Changing an Antibody Fv Against a Pseudonocardiales Polyketide Cyclase

The starting design is an antibody Fv that sits across helices and loops of its target, a polyketide cyclase / dehydrase and lipid transport protein from Pseudonocardiales. All structures and outcomes here are model predictions, not experimental results.

Target sequence: MPQVDLVSATFVVADPPRVAAAVHDEAFWRELWPGLALTVYQDRGVQGIRWNCSGALVGSCEVWLQQYGDGVIVHCYLRADLPPGQAAAAAGRTVRREVHRRQIQVNKVGFAFKDRLADRSSAGDDLPSSQA

Starting design: VH: EVQLQESGPSLVKPSQTLSLTCSVTGDSISKKLWSWIRKFPGNKLEYMGYIFGIGNTNYHPSLKSRISITRDTSKNQHYLQLSSVTTEDTATYYCANGGLEYWGEGTLVTVSA VL: DIVLTQSPATLSVTPGDSVSLSCRASQSVFRALHWYQQKSHESPRLLIKYAKRLMSGIPSRFSGSGSGTDFTLSINSVETEDFGMYFCQQSRNPLYTFGGGTKLEIK

This is the structural model for those sequences.
Amino acid sequence: MPQVDLVSATFVVADPPRVAAAVHDEAFWRELWPGLALTVYQDRGVQGIRWNCSGALVGSCEVWLQQYGDGVIVHCYLRADLPPGQAAAAAGRTVRREVHRRQIQVNKVGFAFKDRLADRSSAGDDLPSSQA
Amino acid sequence: EVQLQESGPSLVKPSQTLSLTCSVTGDSISKKLWSWIRKFPGNKLEYMGYIFGIGNTNYHPSLKSRISITRDTSKNQHYLQLSSVTTEDTATYYCANGGLEYWGEGTLVTVSA
Amino acid sequence: DIVLTQSPATLSVTPGDSVSLSCRASQSVFRALHWYQQKSHESPRLLIKYAKRLMSGIPSRFSGSGSGTDFTLSINSVETEDFGMYFCQQSRNPLYTFGGGTKLEIK
Repeated sequence: MPQVDLVSATFVVADPPRVAAAVHDEAFWRELWPGLALTVYQDRGVQGIRWNCSGALVGSCEVWLQQYGDGVIVHCYLRADLPPGQAAAAAGRTVRREVHRRQIQVNKVGFAFKDRLADRSSAGDDLPSSQA
Repeated sequence: EVQLQESGPSLVKPSQTLSLTCSVTGDSISKKLWSWIRKFPGNKLEYMGYIFGIGNTNYHPSLKSRISITRDTSKNQHYLQLSSVTTEDTATYYCANGGLEYWGEGTLVTVSA
Repeated sequence: DIVLTQSPATLSVTPGDSVSLSCRASQSVFRALHWYQQKSHESPRLLIKYAKRLMSGIPSRFSGSGSGTDFTLSINSVETEDFGMYFCQQSRNPLYTFGGGTKLEIK
């Protein structure tokens, strides 16, 4: 079990290729995974991206794009450990703080991403709309 | 305002490669989705494929062995190549953005001996 | 692939008539169905996104309805500028498809 095992999901009403193009932006990667050096080990196109990560954490992360209804569920995974050499007792507090910080950031990025990409209709909040 | 313009030869011989350029102004192509579409005689539209990200492409299955979509971000252009053309590839070719909101003017390409 | 079937193939009307154009999908596209107009010597013009969202600058006489597999584009009181081809397009699958089109022509 990795020390950090984070999962998040955000639903976006937008067409799959537009969502895929947006998650392939490196600026989005830096917002989603701050402080991590990322190396793509599998580009899944419209299904997402998988990275190896290093830096503040060592392990892997993924964005998985699940087509659902007329939109896309954007799944974010981070499975990583603190860098080698961390003391076990300090690692426990550090892990809890790191998970909390990263969960807040992923949720913030996911909400902003959803809001930017959503195509909304005139009918309801769950329907897409165009934004300039 | 985003504007797209197709360019390339209007006449191509059978078995040759059709090569078209889409020039984009008013937006950068580097981080967005870009499409090629064609309209056959008889008013039938076919979505040919797209490019995005670091060169990710997806192509219509019937074209997959013959089509290549590429880009040059320094020129803000993307390109269509269709190899081994036949008279059945005679069509008006359009480039468009990912949401198909902005289309080029289209260019008629005739494949004829 | 998702096949979109448009009917009728040709619709002949007099200006002032109200009309409905049909698009049927071979499987559910939910609301991911879009409508385009193409006049002679012009590029396609997006009219409606997501079944019923009217694009900016499109006259209010155009409207869309439906979801799932059955969709309708309606034109209330056709004007002479409305004649041309109309296409539906789905974006439910990553590789888009178009319907075969409906030609709206003057009677």

The prefixes H: and L: mark the binder's heavy and light chains, and unprefixed residues belong to the target. Numbering is sequential along each chain, with no antibody scheme applied.

H:Leu33, H:Tyr50 and L:Tyr96 gather around the target's helical Pro17, while H:Phe52 lies against Ala20, Ala21, His24 and Gly45. L:Tyr50, L:Ser91 and L:Tyr96 meet the loop residue Asp15. Elsewhere, L:Phe30 covers Gly69 and Asp70, L:Lys49 forms a salt bridge with Asp119, and H:Asn56 hydrogen-bonds to Asp43. Each variant is made from, and compared with, the best design so far, called the template.

1. Q: Might changing L:Tyr96 to Met be expected to weaken binding? A: Yes, much poorer binding is expected. This CDR-L3 tyrosine hydrogen-bonds to Asp15 and rests on Pro17, whereas the variant cannot be placed reliably. Methionine has neither ring nor hydroxyl, which probably explains the loss.

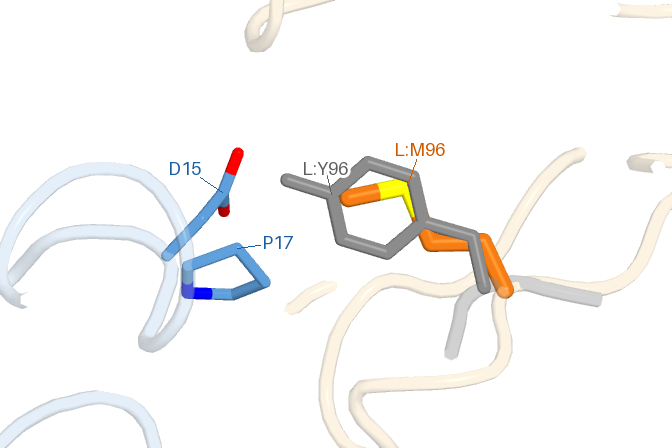
L:Tyr96 to Met near Asp15 and Pro17, with the old side chain gray, the new one orange and target residues blue. Throughout, dashed lines are the polar contacts of just the one model drawn; some don't hold up in repeat predictions, and the text doesn't count them.

2. Q: Is H:Phe52 to Leu an improvement over the template? A: No, it is predicted to be a large step backward. The CDR-H2 ring covers Ala20, Ala21, His24 and Gly45, and with leucine no dependable binding position emerges. A smaller, branched side chain may cover this surface poorly.

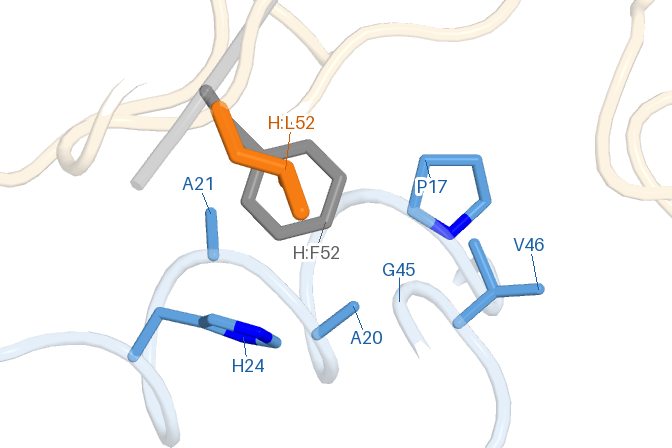
H:Phe52 to Leu, with Ala20, Ala21, His24 and Gly45.

3. Q: L:Pro94 to Asn: good idea or bad idea for binding? A: Good idea; predicted affinity rises, and this variant becomes the template. Both residues touch Val46 from CDR-L3, so the contacts do not explain the gain. Releasing proline's backbone constraint may help the loop settle.

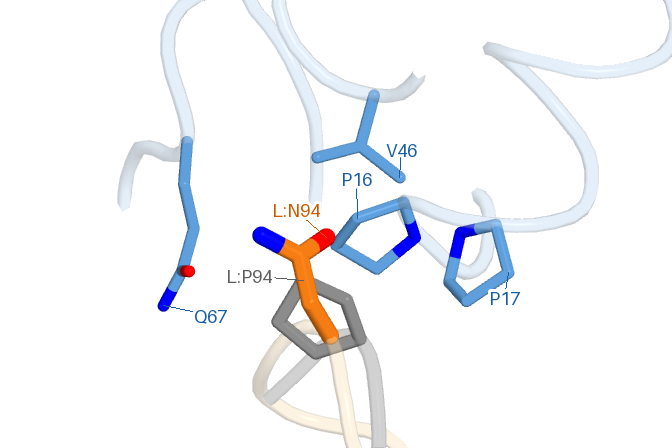
L:Pro94 to Asn, with Pro16, Pro17, Val46 and Gln67.

4. Q: How should H:Tyr50 to Ile rank against the template? A: Far below it in predicted binding. The CDR-H2 tyrosine lies on Pro17, while the variant's placement is uncertain. Aromatic rings stack well on proline, and isoleucine, though hydrophobic, probably cannot stand in for that flat face.

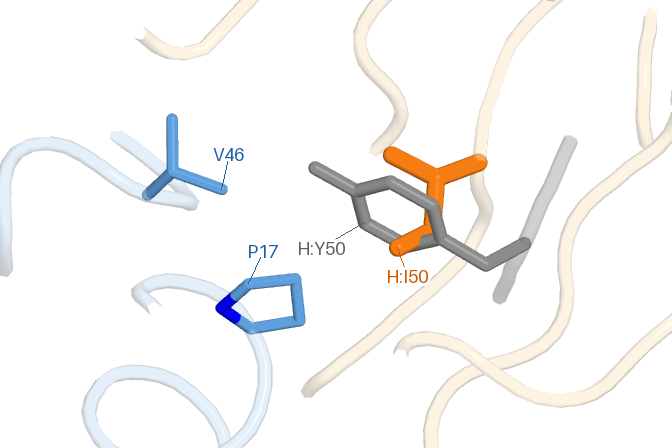
H:Tyr50 to Ile beside Pro17 and Val46.

5. Q: What is the expected affinity change for H:Phe52 to Trp? A: A large decrease. Phenylalanine spans Ala20, Ala21, His24, Gly45 and Val46 in the template, but tryptophan yields no convincing complex. Since the smaller leucine also fails, the site appears to select for size and shape.

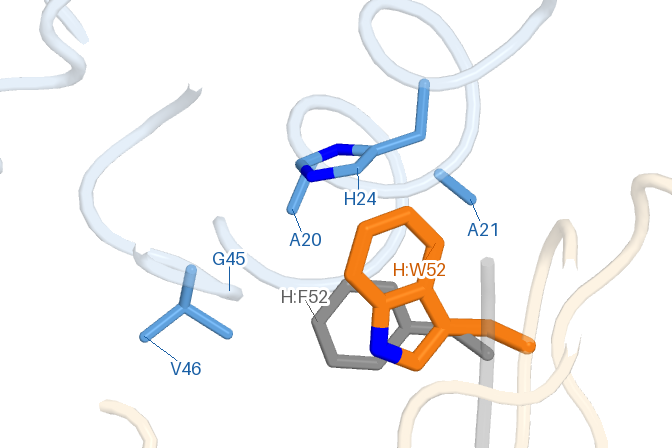
H:Phe52 to Trp, with Ala20, Ala21, His24, Gly45 and Val46.

6. Q: Might L:Arg53 to Tyr be expected to bind more poorly? A: No, it is predicted to bind better and is carried forward. In CDR-L2, arginine hydrogen-bonds to the Asp119 backbone and touches Asp119 and Ser122. Tyrosine instead leans on Leu127, near the target's C-terminus, while L:Ser91 loses its packing against Asp15. The new hydrophobic contact may outweigh these losses.

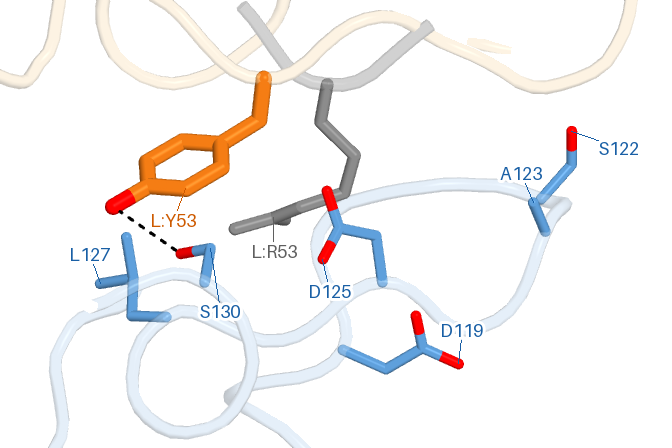
L:Arg53 to Tyr, with Asp119, Ser122 and Leu127.

7. Q: Is L:Arg31 to Tyr an improvement? A: No, modelled binding is far worse. The CDR-L1 arginine forms a salt bridge with Asp70, and the variant finds no clear seat on the target. Neutral tyrosine cannot supply that charge pairing, a likely cause of the drop.

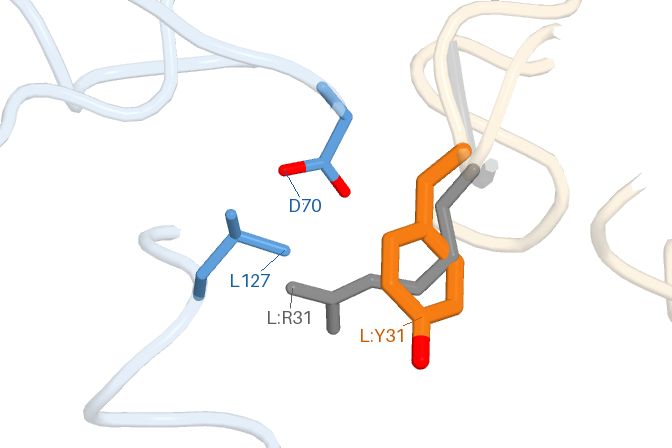
L:Arg31 to Tyr, laid onto the template's pose near Asp70 and Leu127.

8. Q: L:Arg31 to Lys with L:Tyr50 to Glu: good idea or bad? A: Bad idea; predicted binding drops sharply. In the template, the arginine pairs with Asp70, and the CDR-L2 tyrosine touches Val13 and hydrogen-bonds to the Asp15 backbone. The variant's contacts cannot be assigned with confidence. Lysine keeps the charge but may miss the geometry, and glutamate may be repelled by nearby aspartates, so either change could be responsible.

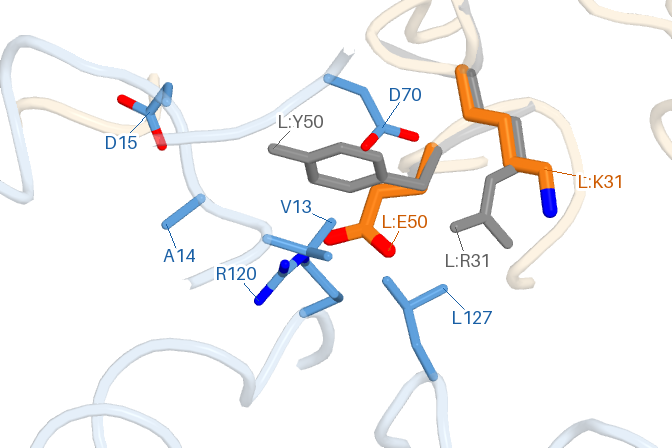
L:Arg31 to Lys and L:Tyr50 to Glu, laid onto the template's pose near Val13, Asp15 and Asp70.

9. Q: Where should H:Tyr50 to Arg rank? A: Far below the template in computed binding. Tyrosine contacts Pro17 and Val46, whereas arginine leaves the docking unresolved. A flexible, charged side chain seems ill suited to this nonpolar patch.

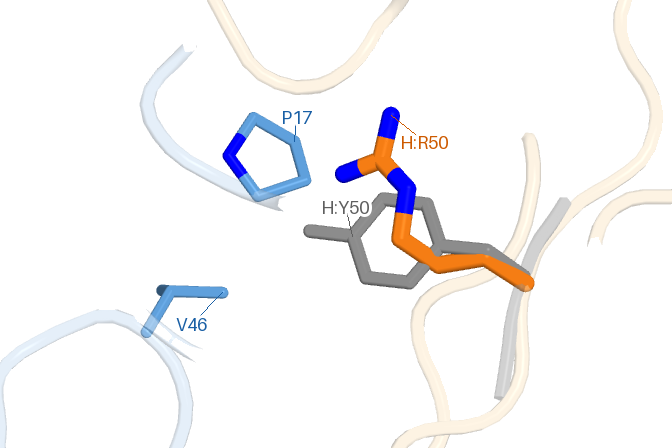
H:Tyr50 to Arg, laid onto the template's pose beside Pro17 and Val46.

10. Q: What affinity change is expected for L:Leu54 to Ile? A: None to speak of, and the template keeps leucine. Neither residue makes lasting contact with the target from this CDR-L2 position, which probably explains the tolerance.

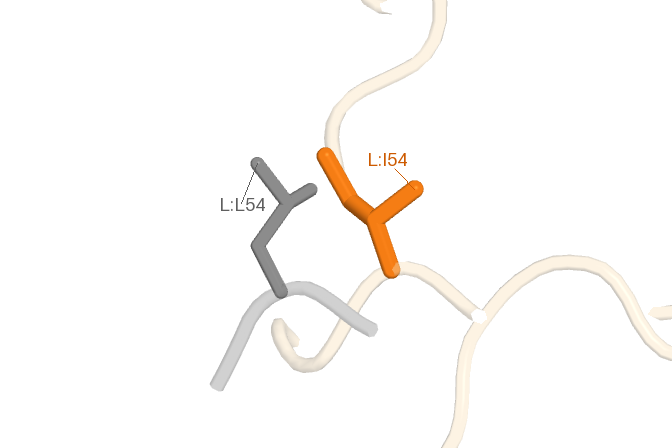
L:Leu54 to Ile, with no target residue close enough to draw.

11. Q: Might L:Ser91 to Ala be expected to weaken binding? A: No, better binding is predicted, and alanine joins the template. The CDR-L3 serine only grazes Asp15 and Pro16, while alanine sits against Asp15. Contacts also appear nearby: L:His34 hydrogen-bonds to Asp15, L:Ala32 meets Asp70, and L:Tyr50 meets Ala14. Removing the hydroxyl may let the light chain close in around Asp15.

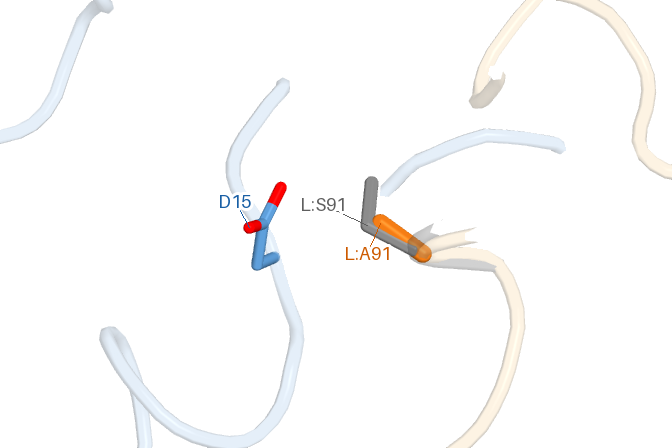
L:Ser91 to Ala beside Asp15.

12. Q: Does H:Tyr50 to Gly improve on the template? A: No, the prediction is a major setback. Glycine removes the side chain that covers Pro17 and Val46, and no trustworthy arrangement remains. Together with isoleucine and arginine, this suggests a need for the ring.

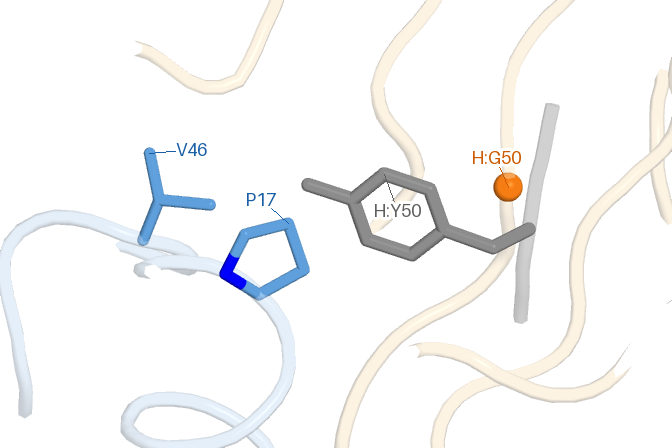
H:Tyr50 to Gly beside Pro17 and Val46.

13. Q: L:Tyr53 back to Arg: good idea or bad? A: Neither; predicted binding holds steady, and tyrosine stays. Packing against Leu127 and Pro128 gives way to glancing contact with Ala118 and Ser121, while the L:Arg92 backbone gains a hydrogen bond to Gln67. Tyrosine's earlier advantage may depend on its surroundings, which now include L:Ala91.

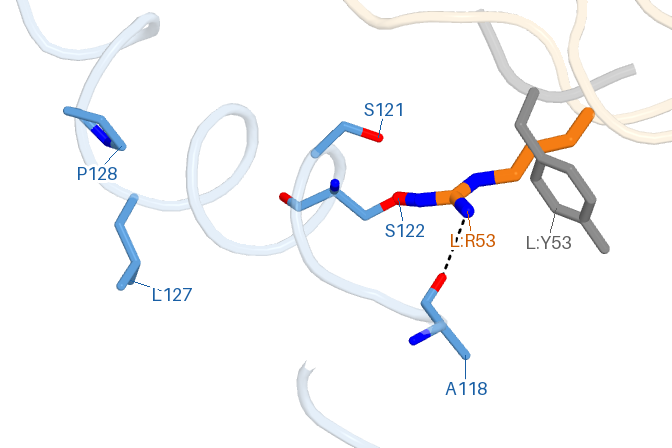
L:Tyr53 to Arg, with Ala118, Ser121, Leu127 and Pro128.

14. Q: How should L:Tyr50 to Phe with L:Arg92 to Leu rank? A: Far below the template in predicted binding. The tyrosine touches Val13, Ala14, Asp119 and Leu127, and hydrogen-bonds to the Ala14 backbone and to Asp15's backbone and side chain. The CDR-L3 arginine hydrogen-bonds to the Gly69 backbone. Neither new side chain can make such bonds, and the variant has no well-defined fit. Lost polar contacts are a plausible cause, though the two changes cannot be separated.

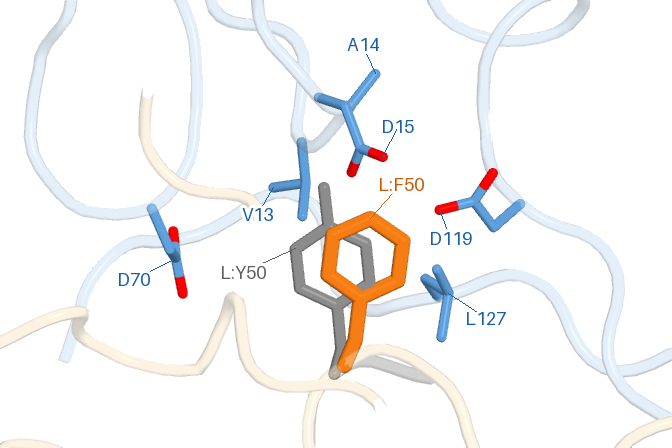
L:Tyr50 to Phe, laid onto the template's pose near Val13, Ala14, Asp15 and Asp119.

15. Q: What affinity change is expected for L:Phe30 to Tyr with L:Tyr53 to Arg? A: Essentially none, so the template stands. Either ring covers Gly69 and Asp70 from CDR-L1, and the added hydroxyl finds no partner on the target. The arginine again gives up Leu127 and Pro128, merely brushing Val13, Ala118, Ser121 and Ser122.

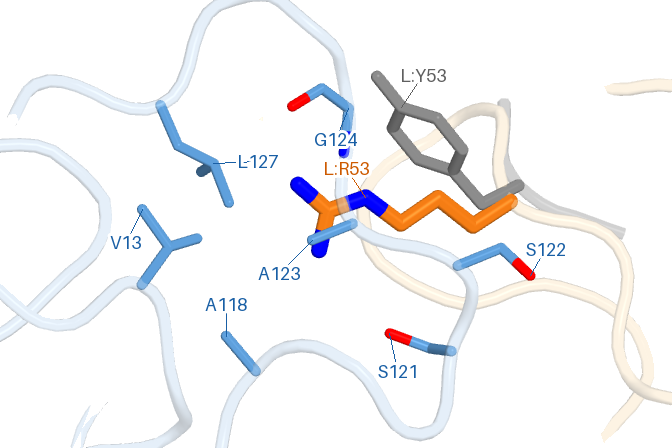
L:Tyr53 to Arg, with Val13, Ala118, Ser121 and Ser122.

16. Q: Might H:Asp27 to Gly with L:Tyr50 to Arg be expected to bind more poorly? A: No, better binding is expected, and both changes enter the template. L:Arg50 keeps tyrosine's contact with Val13 and Asp119, forms salt bridges with Asp15 and Asp119, and hydrogen-bonds to the Asp70 backbone. L:Tyr53 gains Ser121 and loses Pro128, while L:Ala32 leaves Asp70. A positive charge among these aspartates plausibly helps. The CDR-H1 position makes no stable target contact before or after, but its contribution cannot be excluded.

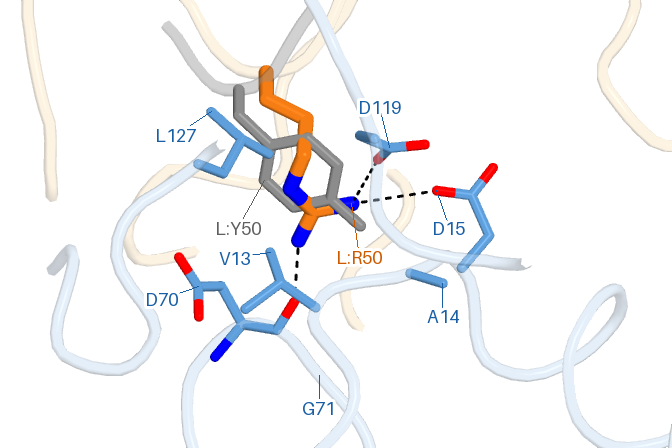
L:Tyr50 to Arg, with Val13, Asp15, Asp70 and Asp119.

17. Q: Is H:Phe52 to Ile with L:Tyr53 to Arg an improvement? A: No, computed binding falls steeply. Isoleucine retains Ala20 and Gly45 but loses Ala21, His24 and Val46, and the arginine touches Asp126 in place of Ser121. H:Leu33 also leaves Arg18, and H:Asn56 loses its bond to Asp43. Earlier single changes make the missing phenylalanine ring the likelier cause, although this variant does not isolate it.

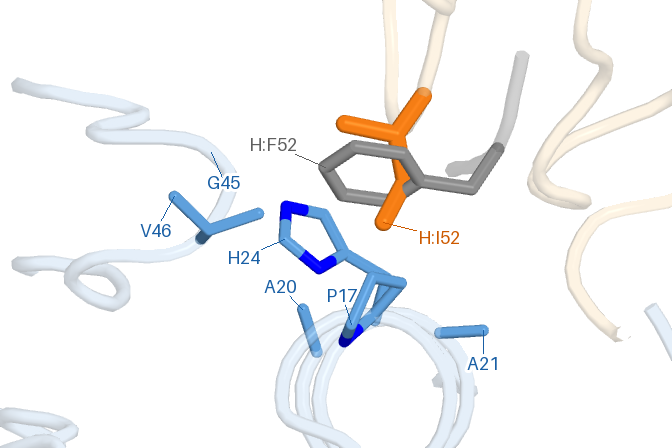
H:Phe52 to Ile, with Ala20, Ala21, His24, Gly45 and Val46.

The best design is variant 16, which is predicted to bind far better than the start and has a confidently modelled interface. It carries H:Asp27 to Gly, L:Tyr50 to Arg, L:Arg53 to Tyr, L:Ser91 to Ala and L:Pro94 to Asn.

Final design: VH: EVQLQESGPSLVKPSQTLSLTCSVTGGSISKKLWSWIRKFPGNKLEYMGYIFGIGNTNYHPSLKSRISITRDTSKNQHYLQLSSVTTEDTATYYCANGGLEYWGEGTLVTVSA VL: DIVLTQSPATLSVTPGDSVSLSCRASQSVFRALHWYQQKSHESPRLLIKRAKYLMSGIPSRFSGSGSGTDFTLSINSVETEDFGMYFCQQARNNLYTFGGGTKLEIK

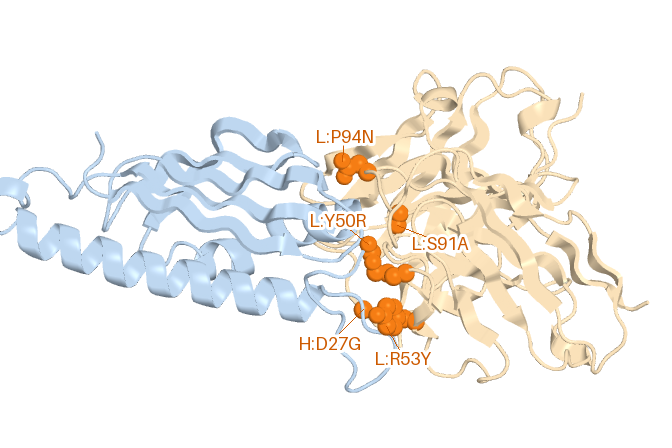
The final complex, with the target pale blue, the binder pale orange and side chains that differ from the start as orange spheres.

Against this target, the predictions favor aromatic rings along the helix from Pro17 to His24: H:Tyr50 over Pro17 and neighboring Val46, H:Phe52 over Ala20, Ala21 and His24, and L:Tyr96 linking Pro17 with Asp15. Every replacement tried at these positions fares much worse, even the larger ring of tryptophan for H:Phe52.

Around Asp15, Asp70 and Asp119, they favor positive charges and hydrogen-bond donors, supplied by L:Arg31, L:His34, L:Lys49 and L:Arg50, with the small L:Ala91 against Asp15. They also prefer L:Asn94 to proline beside Val46, while L:Phe30, L:Tyr53 and L:Leu54 allow some latitude. They argue against losing the charge of L:Arg31 and, on evidence from paired changes only, against an acidic or purely nonpolar side chain where L:Arg50 sits, or a nonpolar replacement for L:Arg92.